The target was a Thoeris anti-defense Tad2 family protein from Enterococcus.

Target sequence: MKLNIKEALVLAHSQGKCVVREKWIDIGFELSVMATNTADCCWLIDNRTDPIAPAKRWNPDLEDLTADDWKVI

Starting antibody Fv, with heavy (HC) and light (LC) chains each numbered sequentially: VH: QVQLVQSGAEVKKPGSSVKVSCKASGGTFDKSLISWVRQAPGQGLEWMGGILVIFGTTNYAQKFQGRVTITADESTSTAYMELSSLRSEDTAVYYCARANPLGSSSDDGFAVWGQGTLVTVSS VL: AIRMTQSPSSVSASVGDRVTITCRASQGIKKYLAWYQQKPGRAPKLLISTASKRQSGVPSRFSGGGSGRGFTLTISSLQLEDFATYYCQQSYRGIWTFGQGTKVEIK

Predicted complex (target, then binder):
């Protein structure tokens, strides 16, 4: 189900899940975003590995914030 | 403005290895997808593999799996491609190319290419 | 891996001709297809990304179309500088492949 970023984040937060662009999946990137209401803000998560490999701060651009291909995972 | 500058031409013997560098300037290196594409004389383009720099994620074409290693060094904004167990059919021009799939243009095309590096494998 | 098949392998054409190059994927790749132009001794130049998105500085006579498995590059009125080899390239699911190329020659 394709969502804008607001819809995706609200749904993901309620489910304790992450969000991803469909485009990232389609081109073969295994990564997602975890948004928080903490001082950690948003994290870019490497979905390939299970551990704690360092998550990086997510620095979205305008295209990410206005995209309508977000999904909850 | 984004540029990719590659290391110089090399002459190698069969069975040896080659490591080609690709230094990026301009743009955001960590969001880059850097790919390596080769072209044998008179032949078409052949994708070898690529690296998504931010996580070091690599994908390799099956033909090169086991012989190619692609790495990136964020501190120097440089990607590397190492090809081992060289044969005469590995003689080609090797290009690095950059796409920005996570960036503001969010484009999967390789808009920026290095100048190419001729690798000649001969006895 | 997804195989990309271009046709024709070569075409002889005159200035002003309409040229169409086809690229077919061995499986669906949605719209994740790019077109490149390459002249001898030079690196490829990106013309079209995402099947139909013309790059900055690329003349409007170049257009791309298609989705799924079938794609076209059309040059509506061939110019002298358009004699080159053209490649398609798919970018679906992390293992990327080029077509075999189409050489556009003056005749």
């Amino acid at each position: 189900m394709k969502l804008n970023i607001k819809e995706a984040l609200v749904l993901a937060h309620s489910q304790g899940k992450c969000v991803v662009r469909e485009k990232w999946i389609d081109i073969g990137f295994e990564l997602s975003v975890m948004a928080t209401n903490t001082a950690d803000c948003c994290w870019l998560i490497d979905n390939r590995t299970d551990p704690i490999a360092p998550a990086k701060r997510w620095n979205p651009d305008l295209e990410d914030l206005t995209a309508d291909d977000w999904k909850v995972i | 403005q984004v540029q990719l500058v590659q290391s110089g031409a090399e002459v190698k013997k069969p069975g040896s290895s080659v490591k080609v560098s690709c230094k990026a300037s301009g743009g955001t290196f960590d969001k880059s997808l850097i790919s390596w594409v080769r072209q044998a004389p008179g032949q078409g383009l052949e994708w070898m593999g690529g690296i998504l720099v931010i996580f070091g994620t690599t994908n390799y074409a099956q033909k090169f799996q086991g012989r190619v290693t692609i790495t990136a060094d964020e501190s120097t904004s440089t990607a590397y491609m190492e090809l081992s167990s060289l044969r005469s059919e590995d003689t080609a021009v090797y290009y690095c190319a950059r796409a920005n799939p996570l960036g503001s243009s969010s484009d999967d095309g390789f808009a920026v290419w290095g100048q190419g590096t001729l690798v000649t494998v001969s006895s | 891996a997804i195989r990309m098949t271009q046709s024709p392998s070569s075409v002889s054409a005159s200035v002003g001709d309409r040229v169409t190059i086809t690229c077919r994927a061995s499986q669906g790749i949605k719209k994740y297809l790019a077109w490149y132009q390459q002249k001898p001794g030079r690196a490829p130049k990106l013309l079209i990304s995402t099947a139909s998105k013309r790059q900055s500085g690329v003349p409007s006579r170049f257009s791309g179309g298609g989705s799924g498995r079938g794609f076209t590059l059309t040059i509506s009125s061939l110019q002298l500088e358009d004699f080159a080899t053209y490649y398609c390239q798919q970018s679906y699911r992390g293992i990327w492949t080029f077509g075999q190329g189409t050489k556009v020659e003056i005749k």

Every structure and binding effect described here was predicted by computation, not measured.

## Step 1: HC T57Q, LC R93K

HC T57Q with LC R93K was a probable improvement in binding, and this variant became the parent sequence. In CDR-H2, threonine had only rested against target R48. The longer glutamine kept that contact and hydrogen-bonded to target D46 and the E30 backbone. In CDR-L3, lysine retained the backbone bond to target D26 and added packing there. Either substitution could have been responsible.

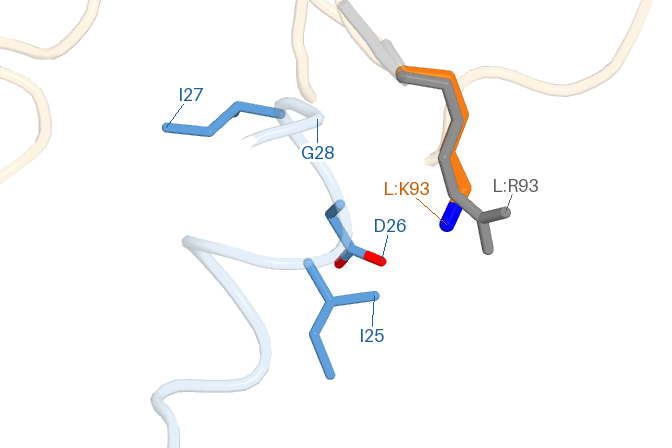
LC R93K beside target I25 to G28, with the old side chain gray, the new one orange and target residues blue. Dashes in these pictures mark polar contacts in a single prediction; a bond that most other predictions lack is treated as absent in the text.

## Step 2: HC L52F

Compared with the parent sequence, HC L52F showed no real change in predicted affinity. The larger CDR-H2 side chain reached target I27 as well as F29, but HC L33 and P101 lost contact with F29, suggesting that packing was merely redistributed. It was not kept.

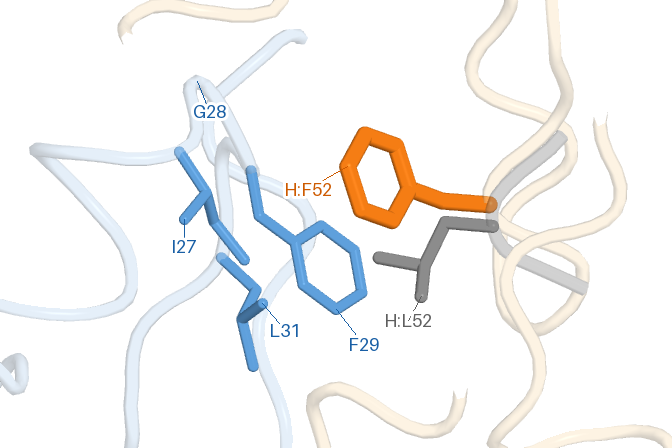
HC L52F with target I27, F29 and L31.

## Step 3: LC Y32M, LC Y92A

LC Y32M with LC Y92A was predicted to be detrimental to binding and was dropped. Both tyrosines had lain against target D26, and LC Y32 in CDR-L1 had also hydrogen-bonded to it and contacted I27. Methionine preserved only the D26 packing, while alanine hardly reached it. Losing the hydroxyl, the ring surfaces or both probably explained the decline.

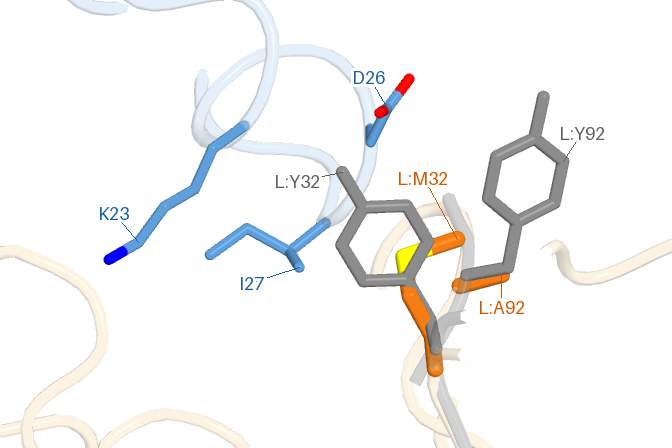
LC Y32M and Y92A with target K23, D26 and I27.

## Step 4: HC P101L

With HC P101L, the modelled binder appeared to hold the target just as tightly. Leucine covered the same hydrophobic pair as this CDR-H3 proline, target I27 and F29. A new salt bridge from LC K93 to target D26 brought no evident benefit, and the parent sequence stood.

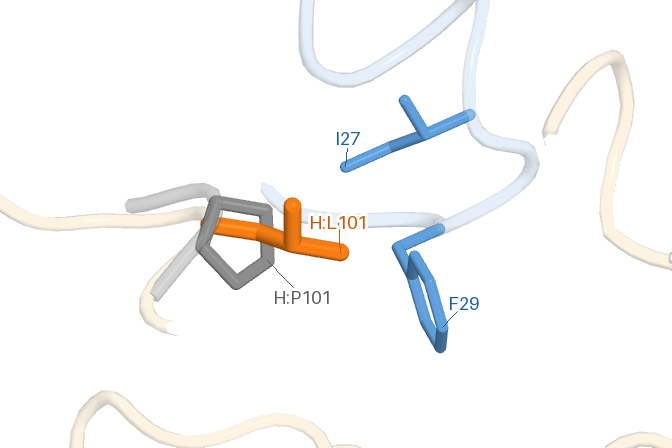
HC P101L with target I27 and F29.

## Step 5: HC I54W, LC S91A, LC K93M

With HC I54W, LC S91A and LC K93M together, the predicted complex weakened, so none was kept. In CDR-H2, isoleucine had contacted target L44 and K56, whereas tryptophan met only L44. The LC contacts hardly changed, although methionine removed a positive charge beside target D26. Poorer fit or lost charge attraction could each have contributed.

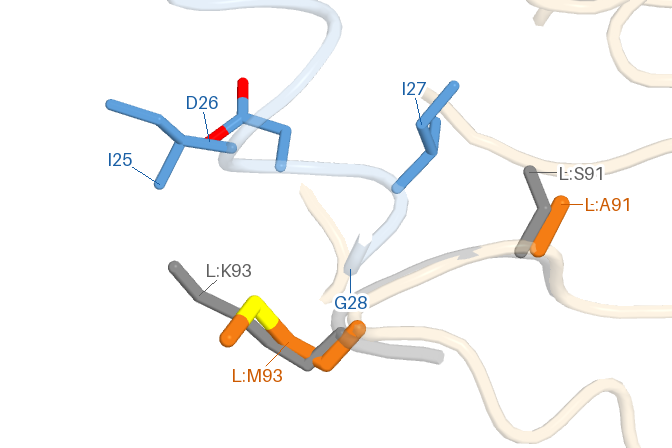
LC K93M and S91A near target I25 to G28.

## Step 6: HC S105D

In the HC S105D variant, predicted recognition matched that of the parent sequence, which stayed in place. This CDR-H3 serine had no stable target contact, and aspartate only grazed target E63, probably too marginally for the like charges to matter.

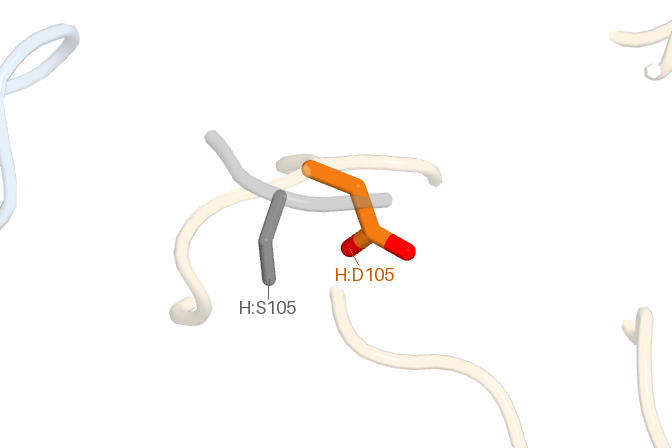
HC S105D, with no target residue close enough to be drawn.

## Step 7: HC S104V

HC S104V was a probable wash for binding and was left behind. Valine kept the CDR-H3 backbone bond to target D61 but lost serine's side-chain bond to it and the contact with E63. A new salt bridge between HC K31 and target D61 may have compensated.

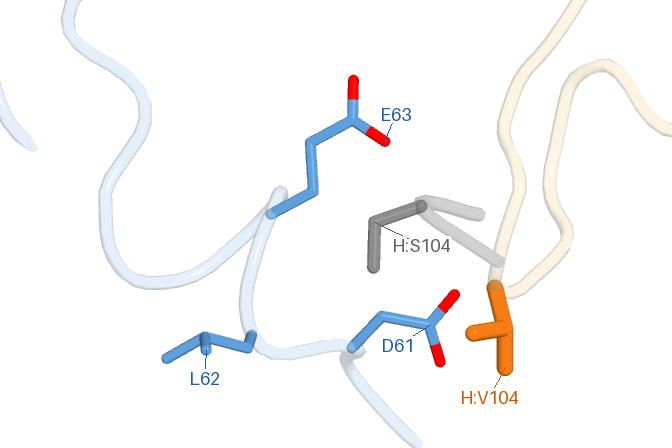
HC S104V with target D61, L62 and E63.

## Step 8: HC G103E, HC D108W, LC S91T

The binder carrying HC G103E, HC D108W and LC S91T showed essentially unchanged predicted affinity. HC W108 in CDR-H3 reached target I27, where aspartate had made no lasting contact, and LC W96 joined it. The other two positions stayed peripheral. Extra coverage of I27 gave no net gain in this combination, which was not adopted.

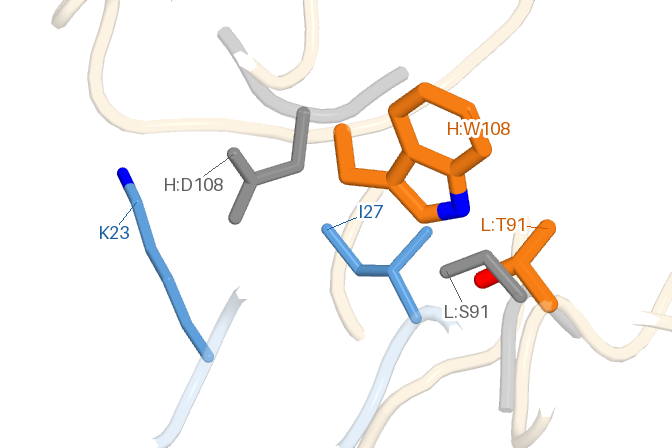
HC D108W and LC S91T with target K23 and I27.

## Step 9: HC N59R

HC N59R was likely neutral for predicted binding, leaving the parent sequence unchanged. The CDR-H2 asparagine had only brushed target G28. Arginine hydrogen-bonded to that backbone and formed a salt bridge with target E30, but the cost of desolvating and ordering a long charged side chain may have cancelled the gain.

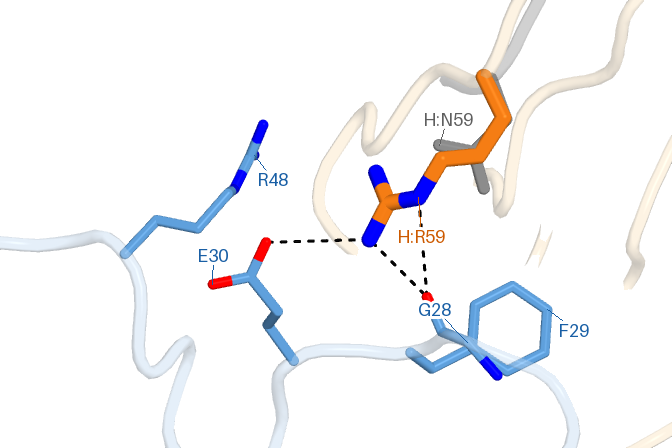
HC N59R with target G28, E30 and R48.

## Step 10: HC F55L

With HC F55L, the binder was predicted to bind more tightly, and it became the parent sequence. Leucine kept the CDR-H2 contacts with target L31, L44 and D46 while giving up I45, and HC Q57 settled against target E30. A smaller but still hydrophobic side chain may have seated the loop better.

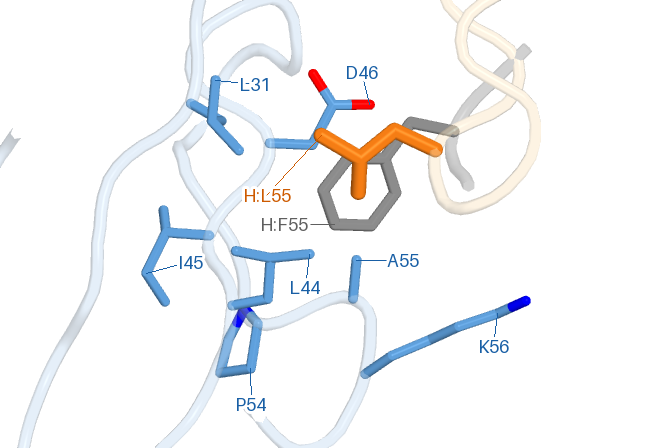
HC F55L with target L31, L44, I45 and D46.

## Step 11: HC L33I

Owing to HC L33I, the modelled complex strengthened, and the substitution was carried forward. Both isomers touched target F29 from CDR-H1, so the benefit was plausibly indirect. HC L52 now reached target L31, HC Q57 met F29, and the HC P101 backbone bonded to target K23.

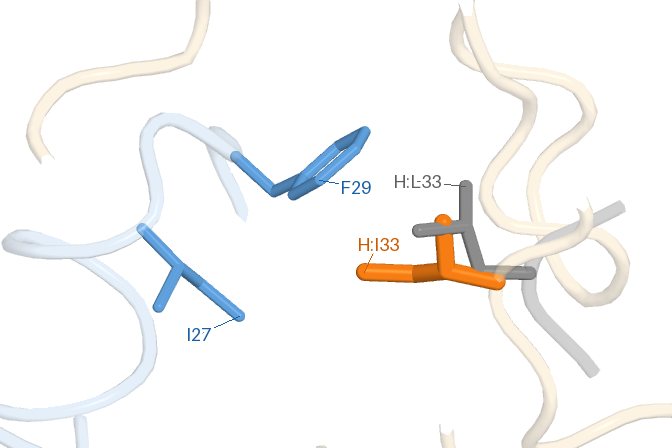
HC L33I with target I27 and F29.

## Step 12: HC I54E, HC N59W

In the HC I54E, HC N59W variant, predicted recognition was far poorer, and both were discarded. Glutamate lost the backbone bond to target K56, formed no salt bridge, and put a charge against hydrophobic L44. HC N59 had by now been hydrogen-bonding to target R48 and the G28 backbone, and tryptophan offered only packing against F29 and R48. Either change could have been costly.

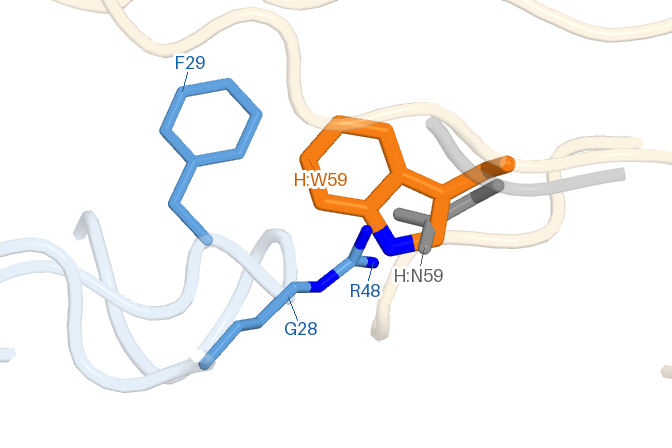
HC N59W with target G28, F29 and R48.

## Step 13: HC L102T

HC L102T was a probable wash for binding and was not retained. Leucine in CDR-H3 had leaned on target W24, while threonine only skimmed W24, D61 and D64. HC P101 also lost its contacts with target K23 and I27. The contacts did not explain why this cost so little.

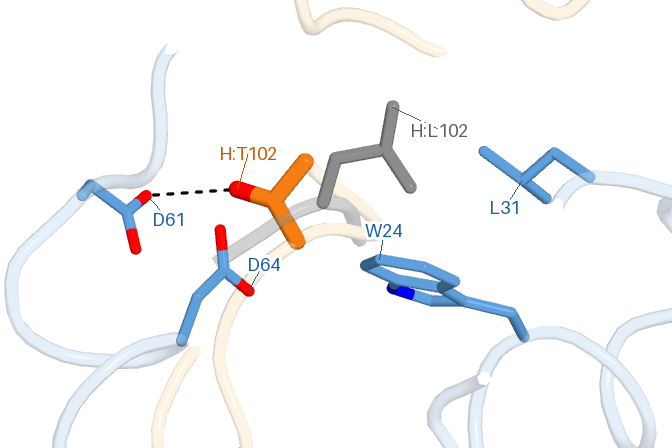
HC L102T with target W24, D61 and D64.

## Step 14: HC A99S, HC P101L, HC L102N

The binder carrying HC A99S, P101L and L102N showed a gain in predicted affinity and became the parent sequence. HC N102 replaced hydrophobic packing with hydrogen bonds to target W24, D61 and D64, and an amide seemed well suited to this acidic patch. HC L101 took over the packing against W24, leaving K23 and I27, while HC position 99 remained out of contact. HC K31 also bridged to target D61. Individual contributions were not separated here.

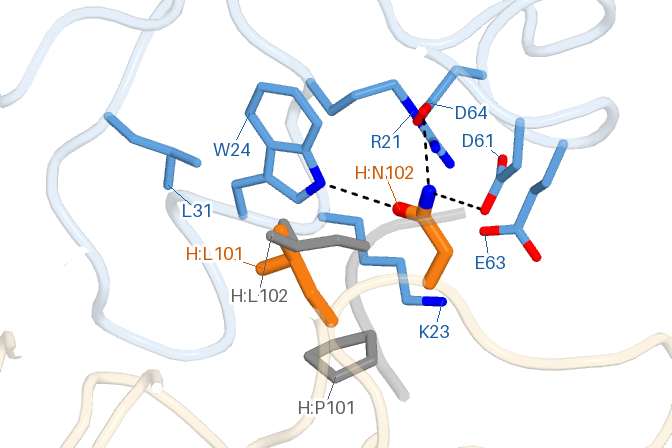
HC L102N and P101L with target W24, D61, E63 and D64.

## Step 15: HC L55T, HC N59I

HC L55T with HC N59I was predicted to be strongly detrimental to binding, and neither was kept. Threonine no longer covered target L31 and L44. Isoleucine touched target G28 and F29 but lost asparagine's hydrogen bonds, and the HC T58 backbone let go of target R48. CDR-H2 probably lost both hydrophobic and polar anchoring.

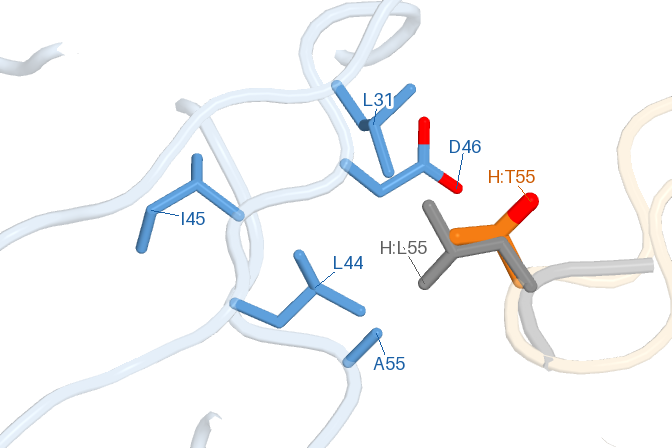
HC L55T with target L31, L44 and D46.

## Step 16: HC Q57R, HC N59Y

With HC Q57R and HC N59Y, the modelled binder appeared to bind far less tightly, so the parent sequence remained. Arginine made a salt bridge with target D46 but lost the E30 backbone bond and sat near positively charged R48. Tyrosine traded asparagine's hydrogen bonds for contact with target F29. Repulsion and lost bonds likely outweighed the bridge.

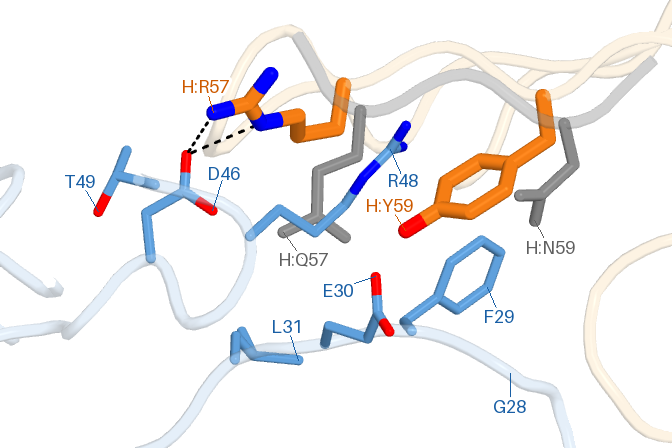
HC Q57R and N59Y with target F29, E30, D46 and R48.

## Step 17: HC L101P

With the reversion HC L101P, the predicted complex held about as well as before, and leucine was retained. Proline only grazed target W24, yet this mattered little. The gain in step 14 therefore more likely came from HC L102N, although HC A99S was never tested alone.

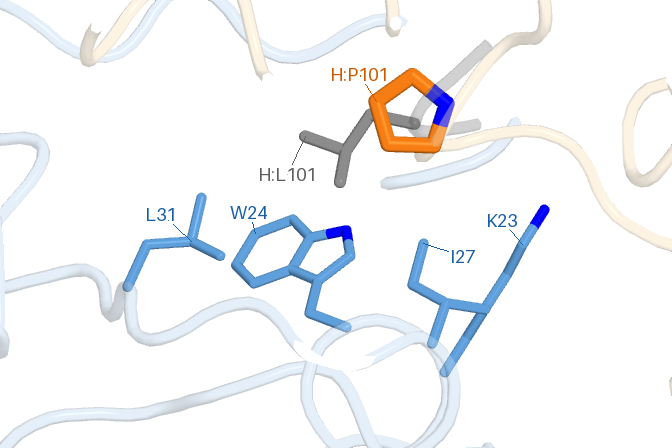
HC L101P with target K23, W24 and I27.

## What the predictions favored

The best design came from step 14 and carried HC L33I, F55L, T57Q, A99S, P101L and L102N with LC R93K. It was predicted to bind far better than the starting Fv, with a confidently modelled interface.

Final sequence: VH: QVQLVQSGAEVKKPGSSVKVSCKASGGTFDKSIISWVRQAPGQGLEWMGGILVILGQTNYAQKFQGRVTITADESTSTAYMELSSLRSEDTAVYYCARSNLNGSSSDDGFAVWGQGTLVTVSS VL: AIRMTQSPSSVSASVGDRVTITCRASQGIKKYLAWYQQKPGRAPKLLISTASKRQSGVPSRFSGGGSGRGFTLTISSLQLEDFATYYCQQSYKGIWTFGQGTKVEIK

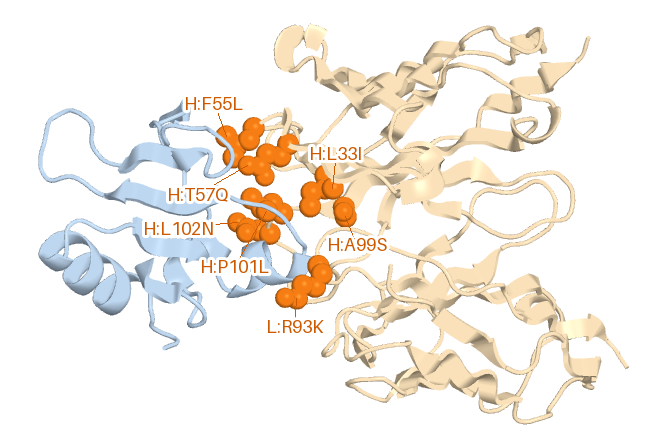
The final complex, with the target pale blue, the binder pale orange and side chains that differ from the start as orange spheres.

The predictions favored medium-sized aliphatic side chains at HC 33, 52, 54 and 55 to cover target F29, L31 and L44. Aromatics there did no better, and variants with polar residues at HC 54 or 55 fared much worse, though always alongside a change at HC 59.

Polar target sites favored neutral amides: HC Q57 and N59 for D46, R48 and the nearby backbone, and probably HC N102 for W24, D61 and D64. Around target D26 and I27, the models supported keeping LC Y32 and Y92, along with LC K30 and the CDR-L3 backbone bonds. HC 101, 104 and 105 tolerated the changes tried.

The likely things to avoid were arginine at HC 57 beside target R48, hydrophobic replacements for HC N59, and removing both LC tyrosines, although each was seen only in a combined substitution.